# Nanobody mutations against a Saprospiraceae acyltransferase

The target is an acyltransferase from a Saprospiraceae bacterium: MVYSQGQLEIGRNFFANRFASIVAHERISIGDNVSIGQFTTVLDHDHAVQKRENSDDIYLEGYHTAPVEIGDNVWIGNHCMVVRGVRIGNNVVVGAHTLVHKDVPDNCLIMGVPYKIIKKI

The starting nanobody and first reference, numbered sequentially: QVQLQESGGGLVQAGGSLRLSCAASGYTDGIAWMGWYRQAPGKEREFVAAILRGDFLLYADSVKGRFTISRDNAKNTVYLQMNSLKPEDTAVYYCAADEGEDFAEEYWGQGTQVTVSS

This is the structural model for those sequences.
């Protein structure tokens, strides 16, 4: 699913496999030669959690947003999550089941929850 | 379980070309990535090129435009066409393969020497 109420920019040779989700509320930019696996989600937002006055009850209203940038030549495996405000560099491989919670430098393979750099490429 | 066999290395003059081959045998159904690394004397092993499932291609910046990786799926064989070779390309070239979508199992060939003379 691709949904955007913000800006979504995608370069050349982009592929998203079945059940991948890209949801932009502010801005997501994706470079050239990017592949995104099944059940992987790219979001530039989180719901804002609010607390009712004089109560422990919470409710959701509004969003916290921050732009997401994905560079060129990026392969993202199945079941990954890219959270708001993350910049992924160029020539990056994201192994399956990876939480991309902070910026990823160029030329590496990352995996894990939260991600670690596994090897330089 | 997976064996990798490189071939095609040798001695070539600067500006020349070589084509490396890497044939995979054994249980190969789970291979998600095949590619090439190289190691020059006294240096760390470095990434050269890889081809992922679905024919997604990756190249090190130092070889972009000169090297081309390709695959023959029927033979489980990956090729590295090396053009416009430079003396700094001199190294032992290793074929590598990673199994699974999490890249958990890694296999290496024995290496093939490439020597580029001035």
């Amino acid at each position: 699913m691709v949904y955007s109420q913000g800006q979504l920019e995608i370069g050349r040779n982009f592929f998203a496999n079945r059940f991948a989700s890209i949801v932009a509320h502010e801005r997501i930019s994706i470079g050239d030669n990017v592949s995104i696996g099944q059940f992987t989600t790219v979001l530039d937002h989180d719901h804002a959690v609010q607390k009712r006055e004089n109560s422990d009850d919470i409710y959701l209203e509004g969003y916290h947003t921050a732009p997401v940038e994905i560079g060129d030549n990026v392969w993202i495996g199945n079941h990954c999550m890219v959270v708001r405000g993350v910049r992924i560099g160029n020539n990056v491989v994201v192994g399956a089941h990876t939480l991309v919670h902070k910026d990823v430098p160029d030329n590496c393979l990352i995996m894990g929850v939260p991600y670690k750099i596994i090897k330089k490429i | 379980q997976v064996q990798l066999q490189e071939s095609g290395g040798g001695l070539v003059q600067a500006g020349g070309s070589l084509r490396l081959s890497c044939a995979a045998s054994g249980y190969t159904d789970g291979i998600a990535w095949m590619g090439w690394y190289r190691q020059a004397p006294g240096k760390e092993r470095e990434f050269v090129a890889a081809i992922l499932r679905g024919d997604f291609l990756l190249y090190a910046d130092s070889v972009k435009g000169r090297f081309t990786i390709s695959r023959d799926n029927a033979k489980n064989t990956v090729y590295l066409q090396m053009n416009s070779l430079k003396p700094e390309d001199t190294a032992v070239y290793y074929c590598a393969a990673d199994e699974g979508e999490d890249f958990a199992e890694e296999y290496w060939g024995q290496g093939t020497q490439v020597t580029v003379s001035s």

None of these binders was made or tested, so all structures and binding effects are predictions.

## The CDR3 loop

With Asp102Tyr/Phe103Gly in place, predicted binding is weaker than for the reference. The binder's CDR3 trades a charge for a ring and a ring for flexibility. Neither design docks reliably, so contacts cannot explain the loss.

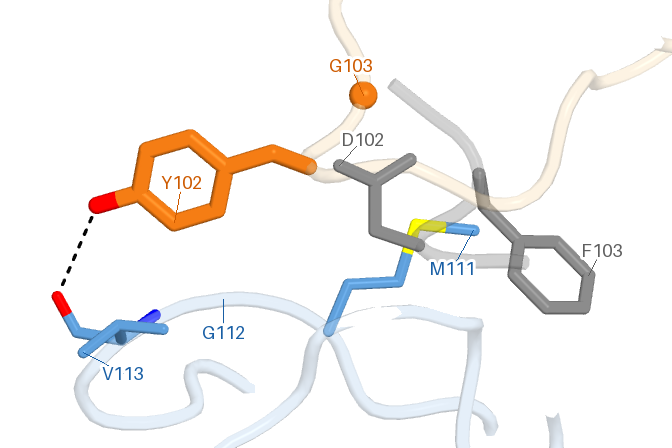
Asp102Tyr/Phe103Gly near target Met111, Gly112 and Val113, with the old binder overlaid on the new pose, old side chains gray, new ones orange and target residues blue. The close-ups each come from a single predicted structure, whose polar contacts are dashed; the text goes by what most predictions agree on, which may be fewer bonds.

Phe103Pro versus the reference gives the predicted advantage to the reference. Proline removes the aromatic ring and restricts the backbone, and the binder's placement stays uncertain.

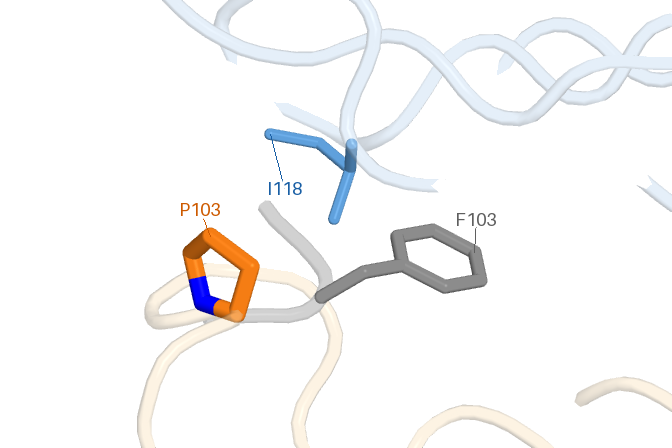
Phe103Pro near target Ile118, with the old binder overlaid on the new pose.

By the model's reckoning, the Gly100Leu variant is a weaker binder than the reference. Leucine adds hydrophobic surface to CDR3, but no dependable binding mode emerges to show what it meets.

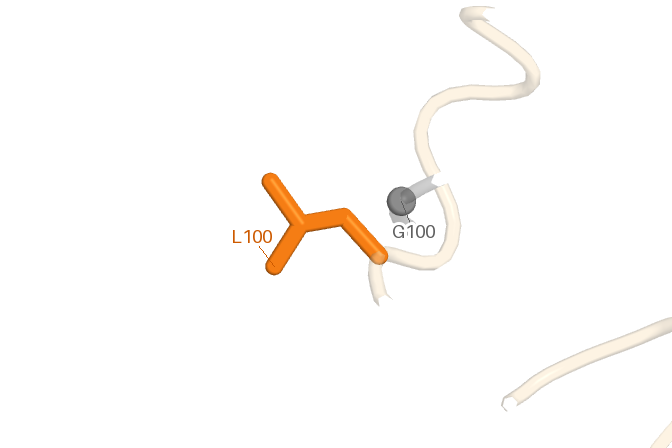
Gly100Leu, with no target residue close enough to draw.

## CDR1 and CDR2

Swapped into the reference, Trp33Leu/Leu52Glu impairs modelled binding. It shrinks a CDR1 side chain and puts a charge in CDR2. With the pose still unresolved, neither mutation can be singled out.

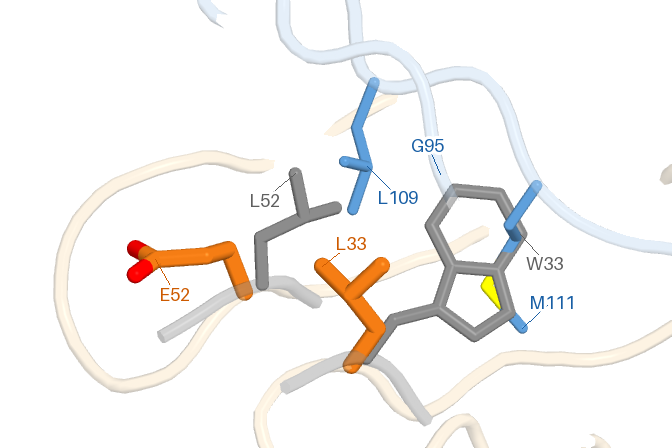
Trp33Leu/Leu52Glu near target Gly95, Leu109 and Met111, with the old binder overlaid on the new pose.

With Ile31Tyr/Arg53Pro, predicted binding goes up, and this variant becomes the reference. The nanobody now docks in a well-defined way. Its Pro53, in CDR2, rests against target Trp75 and hydrogen-bonds to it through the backbone, while Tyr31 in CDR1 makes no lasting contact. Proline may steady the loop and suit the tryptophan's flat ring, though the two mutations are not tested apart.

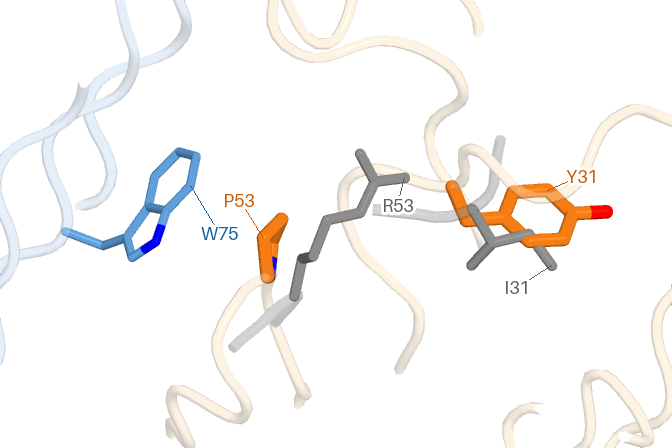
Ile31Tyr/Arg53Pro with target Trp75.

With Phe56Leu in place, binding is expected to be much weaker than for the reference. The binder's Phe56, in CDR2, lies across target Asn33, Val34, Ser35, Asn73, Val74 and Trp75. Leucine is also hydrophobic, yet the pose becomes unreliable, suggesting that this patch needs a broad, flat side chain.

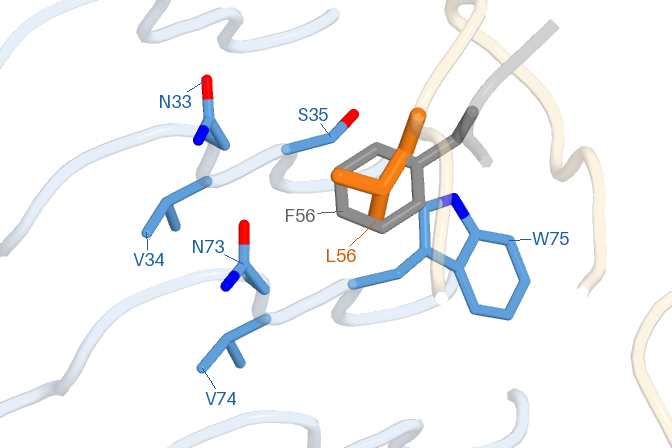
Phe56Leu with target Asn33, Val34, Ser35, Asn73, Val74 and Trp75.

Comparing Phe56Val with the reference, the prediction strongly favors the reference. Valine is shorter still and probably cannot span the same patch. Docking again becomes uncertain.

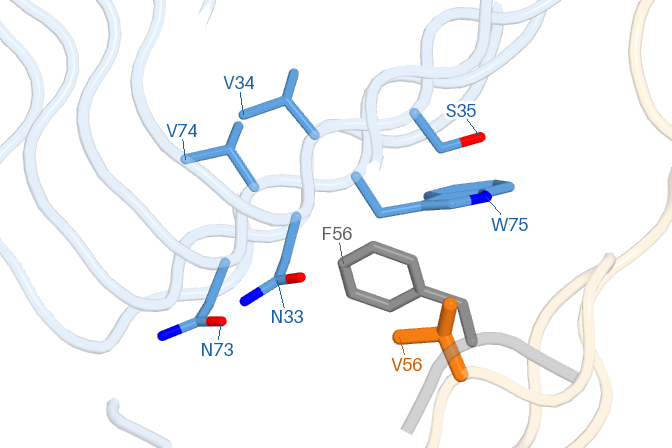
Phe56Val with target Asn33 to Ser35 and Asn73 to Trp75.

## CDR3 and position 33

The model rates the Glu101Asp variant a far weaker binder than the reference. The binder's Glu101 only grazes target Asn78 and Ala96, yet shortening it while keeping its charge unsettles the pose. Such light contacts do not explain so large a loss.

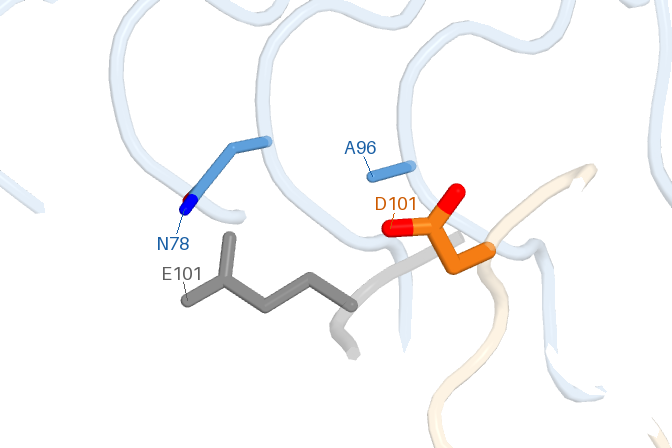
Glu101Asp near target Asn78 and Ala96, with the variant overlaid on the earlier pose.

Introduced into the reference, Glu101Arg/Phe103Val severely impairs predicted binding, leaving no trustworthy pose. The binder's Phe103 had covered target Trp75, Val93, Leu109 and Met111, a hydrophobic surface that valine may be too small to fill. The charge reversal at 101 could matter as much, since even aspartate fares badly there.

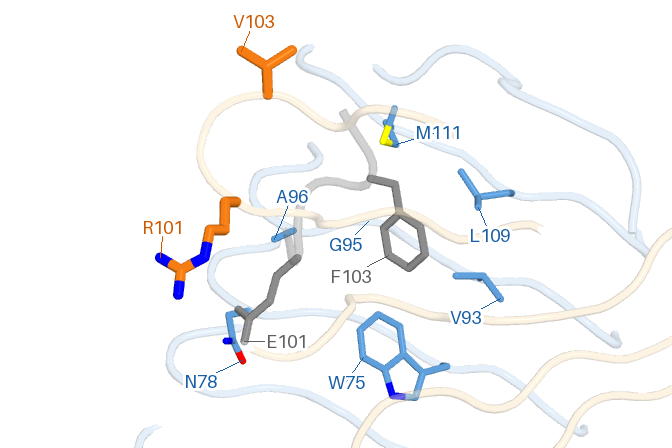
Glu101Arg/Phe103Val near target Trp75, Asn78, Val93, Ala96, Leu109 and Met111, with the variant overlaid on the earlier pose.

For Trp33Asp/Glu101Asn, computed binding goes down sharply and the placement becomes doubtful. The binder's Trp33 had brushed target Lys119 and Ile121. Aspartate might suit the lysine but offers the isoleucine little, and the loss of Glu101 clouds any attribution.

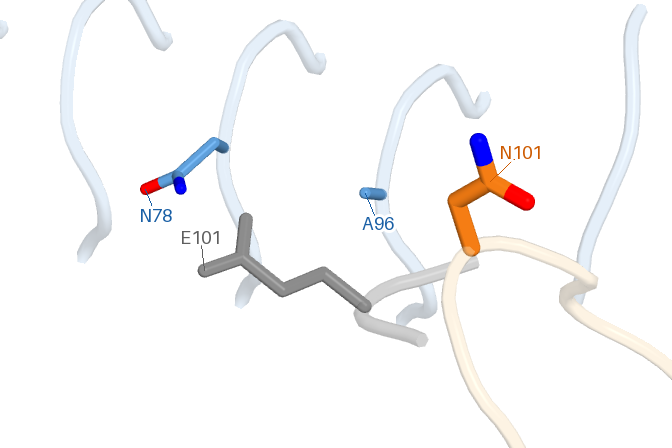
The Glu101Asn part of Trp33Asp/Glu101Asn near target Asn78 and Ala96, with the variant overlaid on the earlier pose.

With Gly100Leu in the current reference, predicted binding is stronger, and the mutation is carried forward. The binder's Gly100 had no persistent partner, whereas Leu100 leans on target Trp75 and forms a backbone-to-backbone hydrogen bond with Ala96. Binder Tyr31 now meets Trp75 and Ala96 and hydrogen-bonds to the backbone of Asn78, while binder Phe103 lets go of target Leu109 and Met111.

The same mutation hurt the starting design. It probably pays off only once Ile31Tyr/Arg53Pro has established a pose that brings leucine to the tryptophan.

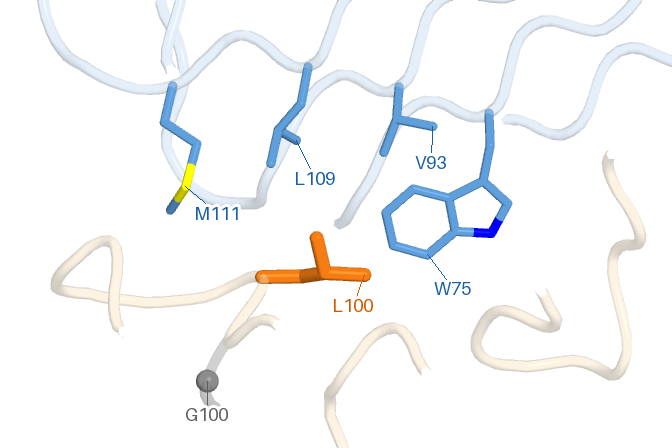
Gly100Leu with target Trp75, Val93, Leu109 and Met111, with the old binder overlaid on the new pose.

## CDR2 together with CDR3

Set against the reference, Phe56Gln/Glu101Ile is at a large predicted disadvantage and has no settled pose. Polar glutamine replaces the binder's ring on the patch around target Val34 and Trp75, and isoleucine replaces a glutamate that now rests on target Ala96. Both positions have already proved sensitive alone, so either could be responsible.

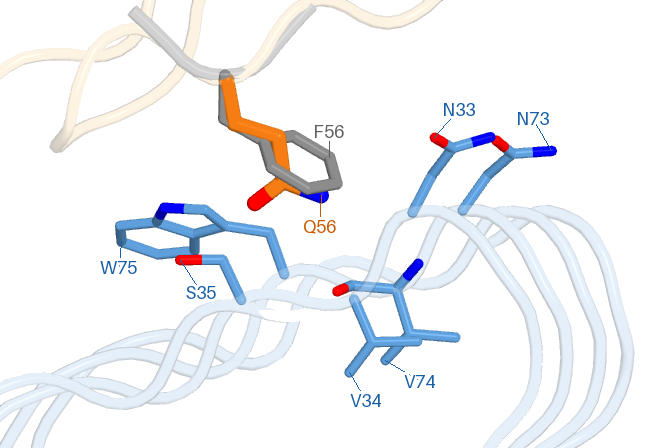
The Phe56Gln part of Phe56Gln/Glu101Ile near target Asn33 to Ser35 and Asn73 to Trp75, with the variant overlaid on the earlier pose.

In the model, the Leu58Phe/Leu100Val variant binds far more weakly than the reference and no longer docks reliably. The binder's Leu58, in CDR2, had sat against target Asn73, where a ring may be too bulky. Valine at 100 may also fall short of target Trp75, and the two effects cannot be separated.

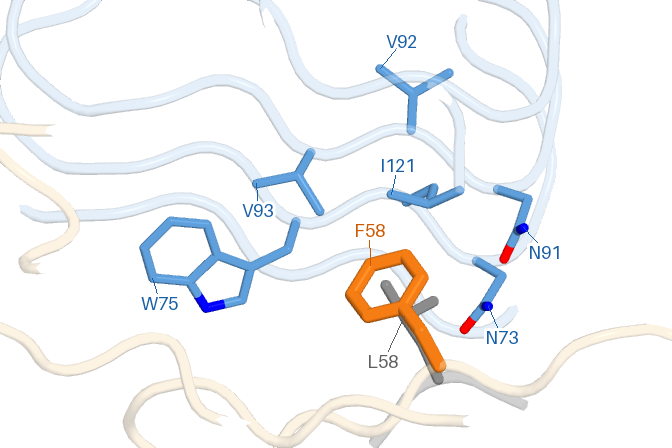
The Leu58Phe part of Leu58Phe/Leu100Val with target Asn73, Trp75, Val93 and Ile121.

Placed in the reference, Leu58Tyr/Leu100Gly greatly impairs expected binding, and the pose is again uncertain. Glycine removes the side chain that met target Trp75. However, an earlier reference docked well with Gly100 and differs from this variant only at 58. That implicates tyrosine, perhaps through crowding near target Asn73.

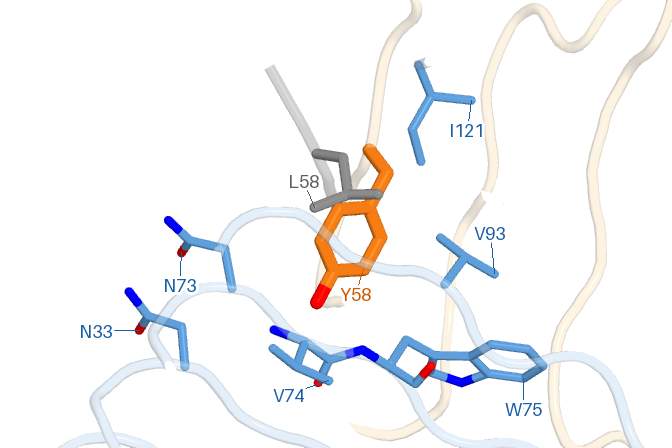
The Leu58Tyr part of Leu58Tyr/Leu100Gly with target Asn33, Asn73, Val74, Trp75, Val93 and Ile121.

## The flanks of CDR3 and position 33

On making Asp102Pro, predicted binding falls steeply. The binder's Asp102 only skims target Met111, which hardly accounts for the loss of a defined pose. Proline may force the loop into an unsuitable shape.

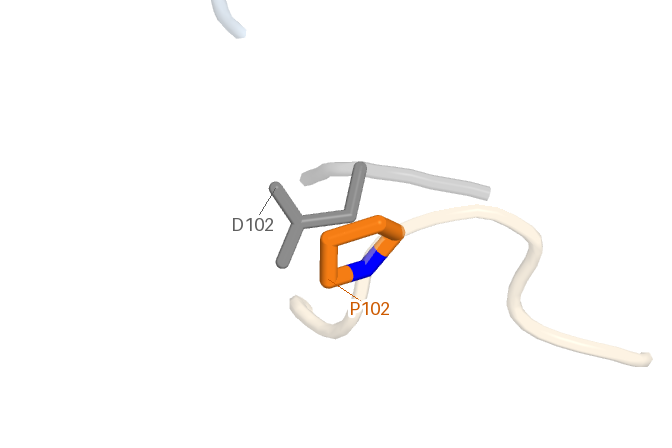
Asp102Pro, with the variant overlaid on the earlier pose and no target residue close enough to draw.

With Trp33Phe/Asp98Phe in place, modelled binding is much stronger than for the reference, and both mutations are kept. The binder's Trp33 had contacted target Lys119 and Ile121, while the smaller Phe33 contacts Val93 and Ile121. At the start of CDR3, Asp98 gives up a salt bridge to target Lys119, and Phe98 lies against that lysine and Leu109. Binder Ala104 loses touch with target Ile118.

Covering these hydrophobic strand residues plausibly outweighs the lost ion pair, and lysine's long carbon chain can itself support a ring. Neither mutation can be credited alone.

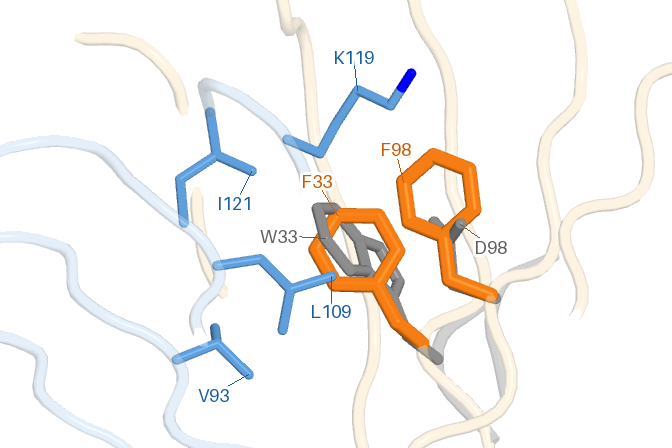
Trp33Phe/Asp98Phe with target Val93, Leu109, Lys119 and Ile121.

## The whole interface

The best design combines Ile31Tyr/Trp33Phe/Arg53Pro/Asp98Phe/Gly100Leu. It docks with confidence and is predicted to bind far better than the starting nanobody.

Its sequence is: QVQLQESGGGLVQAGGSLRLSCAASGYTDGYAFMGWYRQAPGKEREFVAAILPGDFLLYADSVKGRFTISRDNAKNTVYLQMNSLKPEDTAVYYCAAFELEDFAEEYWGQGTQVTVSS

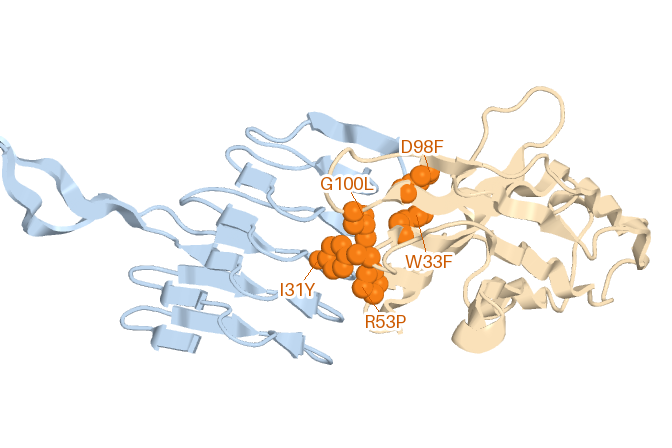
The final complex, with the target pale blue, the binder pale orange and side chains that differ from the start as orange spheres.

The predictions favor surrounding target Trp75 with aromatic and nonpolar side chains, supplied by binder Tyr31, Leu52, Pro53, Phe56 and Leu100. Position 56 appears to need its ring, and leucine suits 58 beside target Asn73. Hydrogen bonds involving backbone atoms link binder Tyr31, Pro53 and Leu100 to target Asn78, Trp75 and Ala96, respectively.

They also favor hydrophobic cover for target Val93, Leu109, Met111 and Ile121, provided by binder Phe33, Phe98, Ala104 and framework Phe47. Polar contacts complete this region: binder Glu106 forms a salt bridge with target Lys119, and framework Tyr37 hydrogen-bonds to the backbone of target Lys120.

The predictions argue against smaller aliphatic residues at binder position 56, tyrosine and possibly phenylalanine at 58, and proline at 102. Glu101 and Phe103 are also best left alone: although neither is among the final design's main contacts, every variant that changes them is predicted to bind more weakly.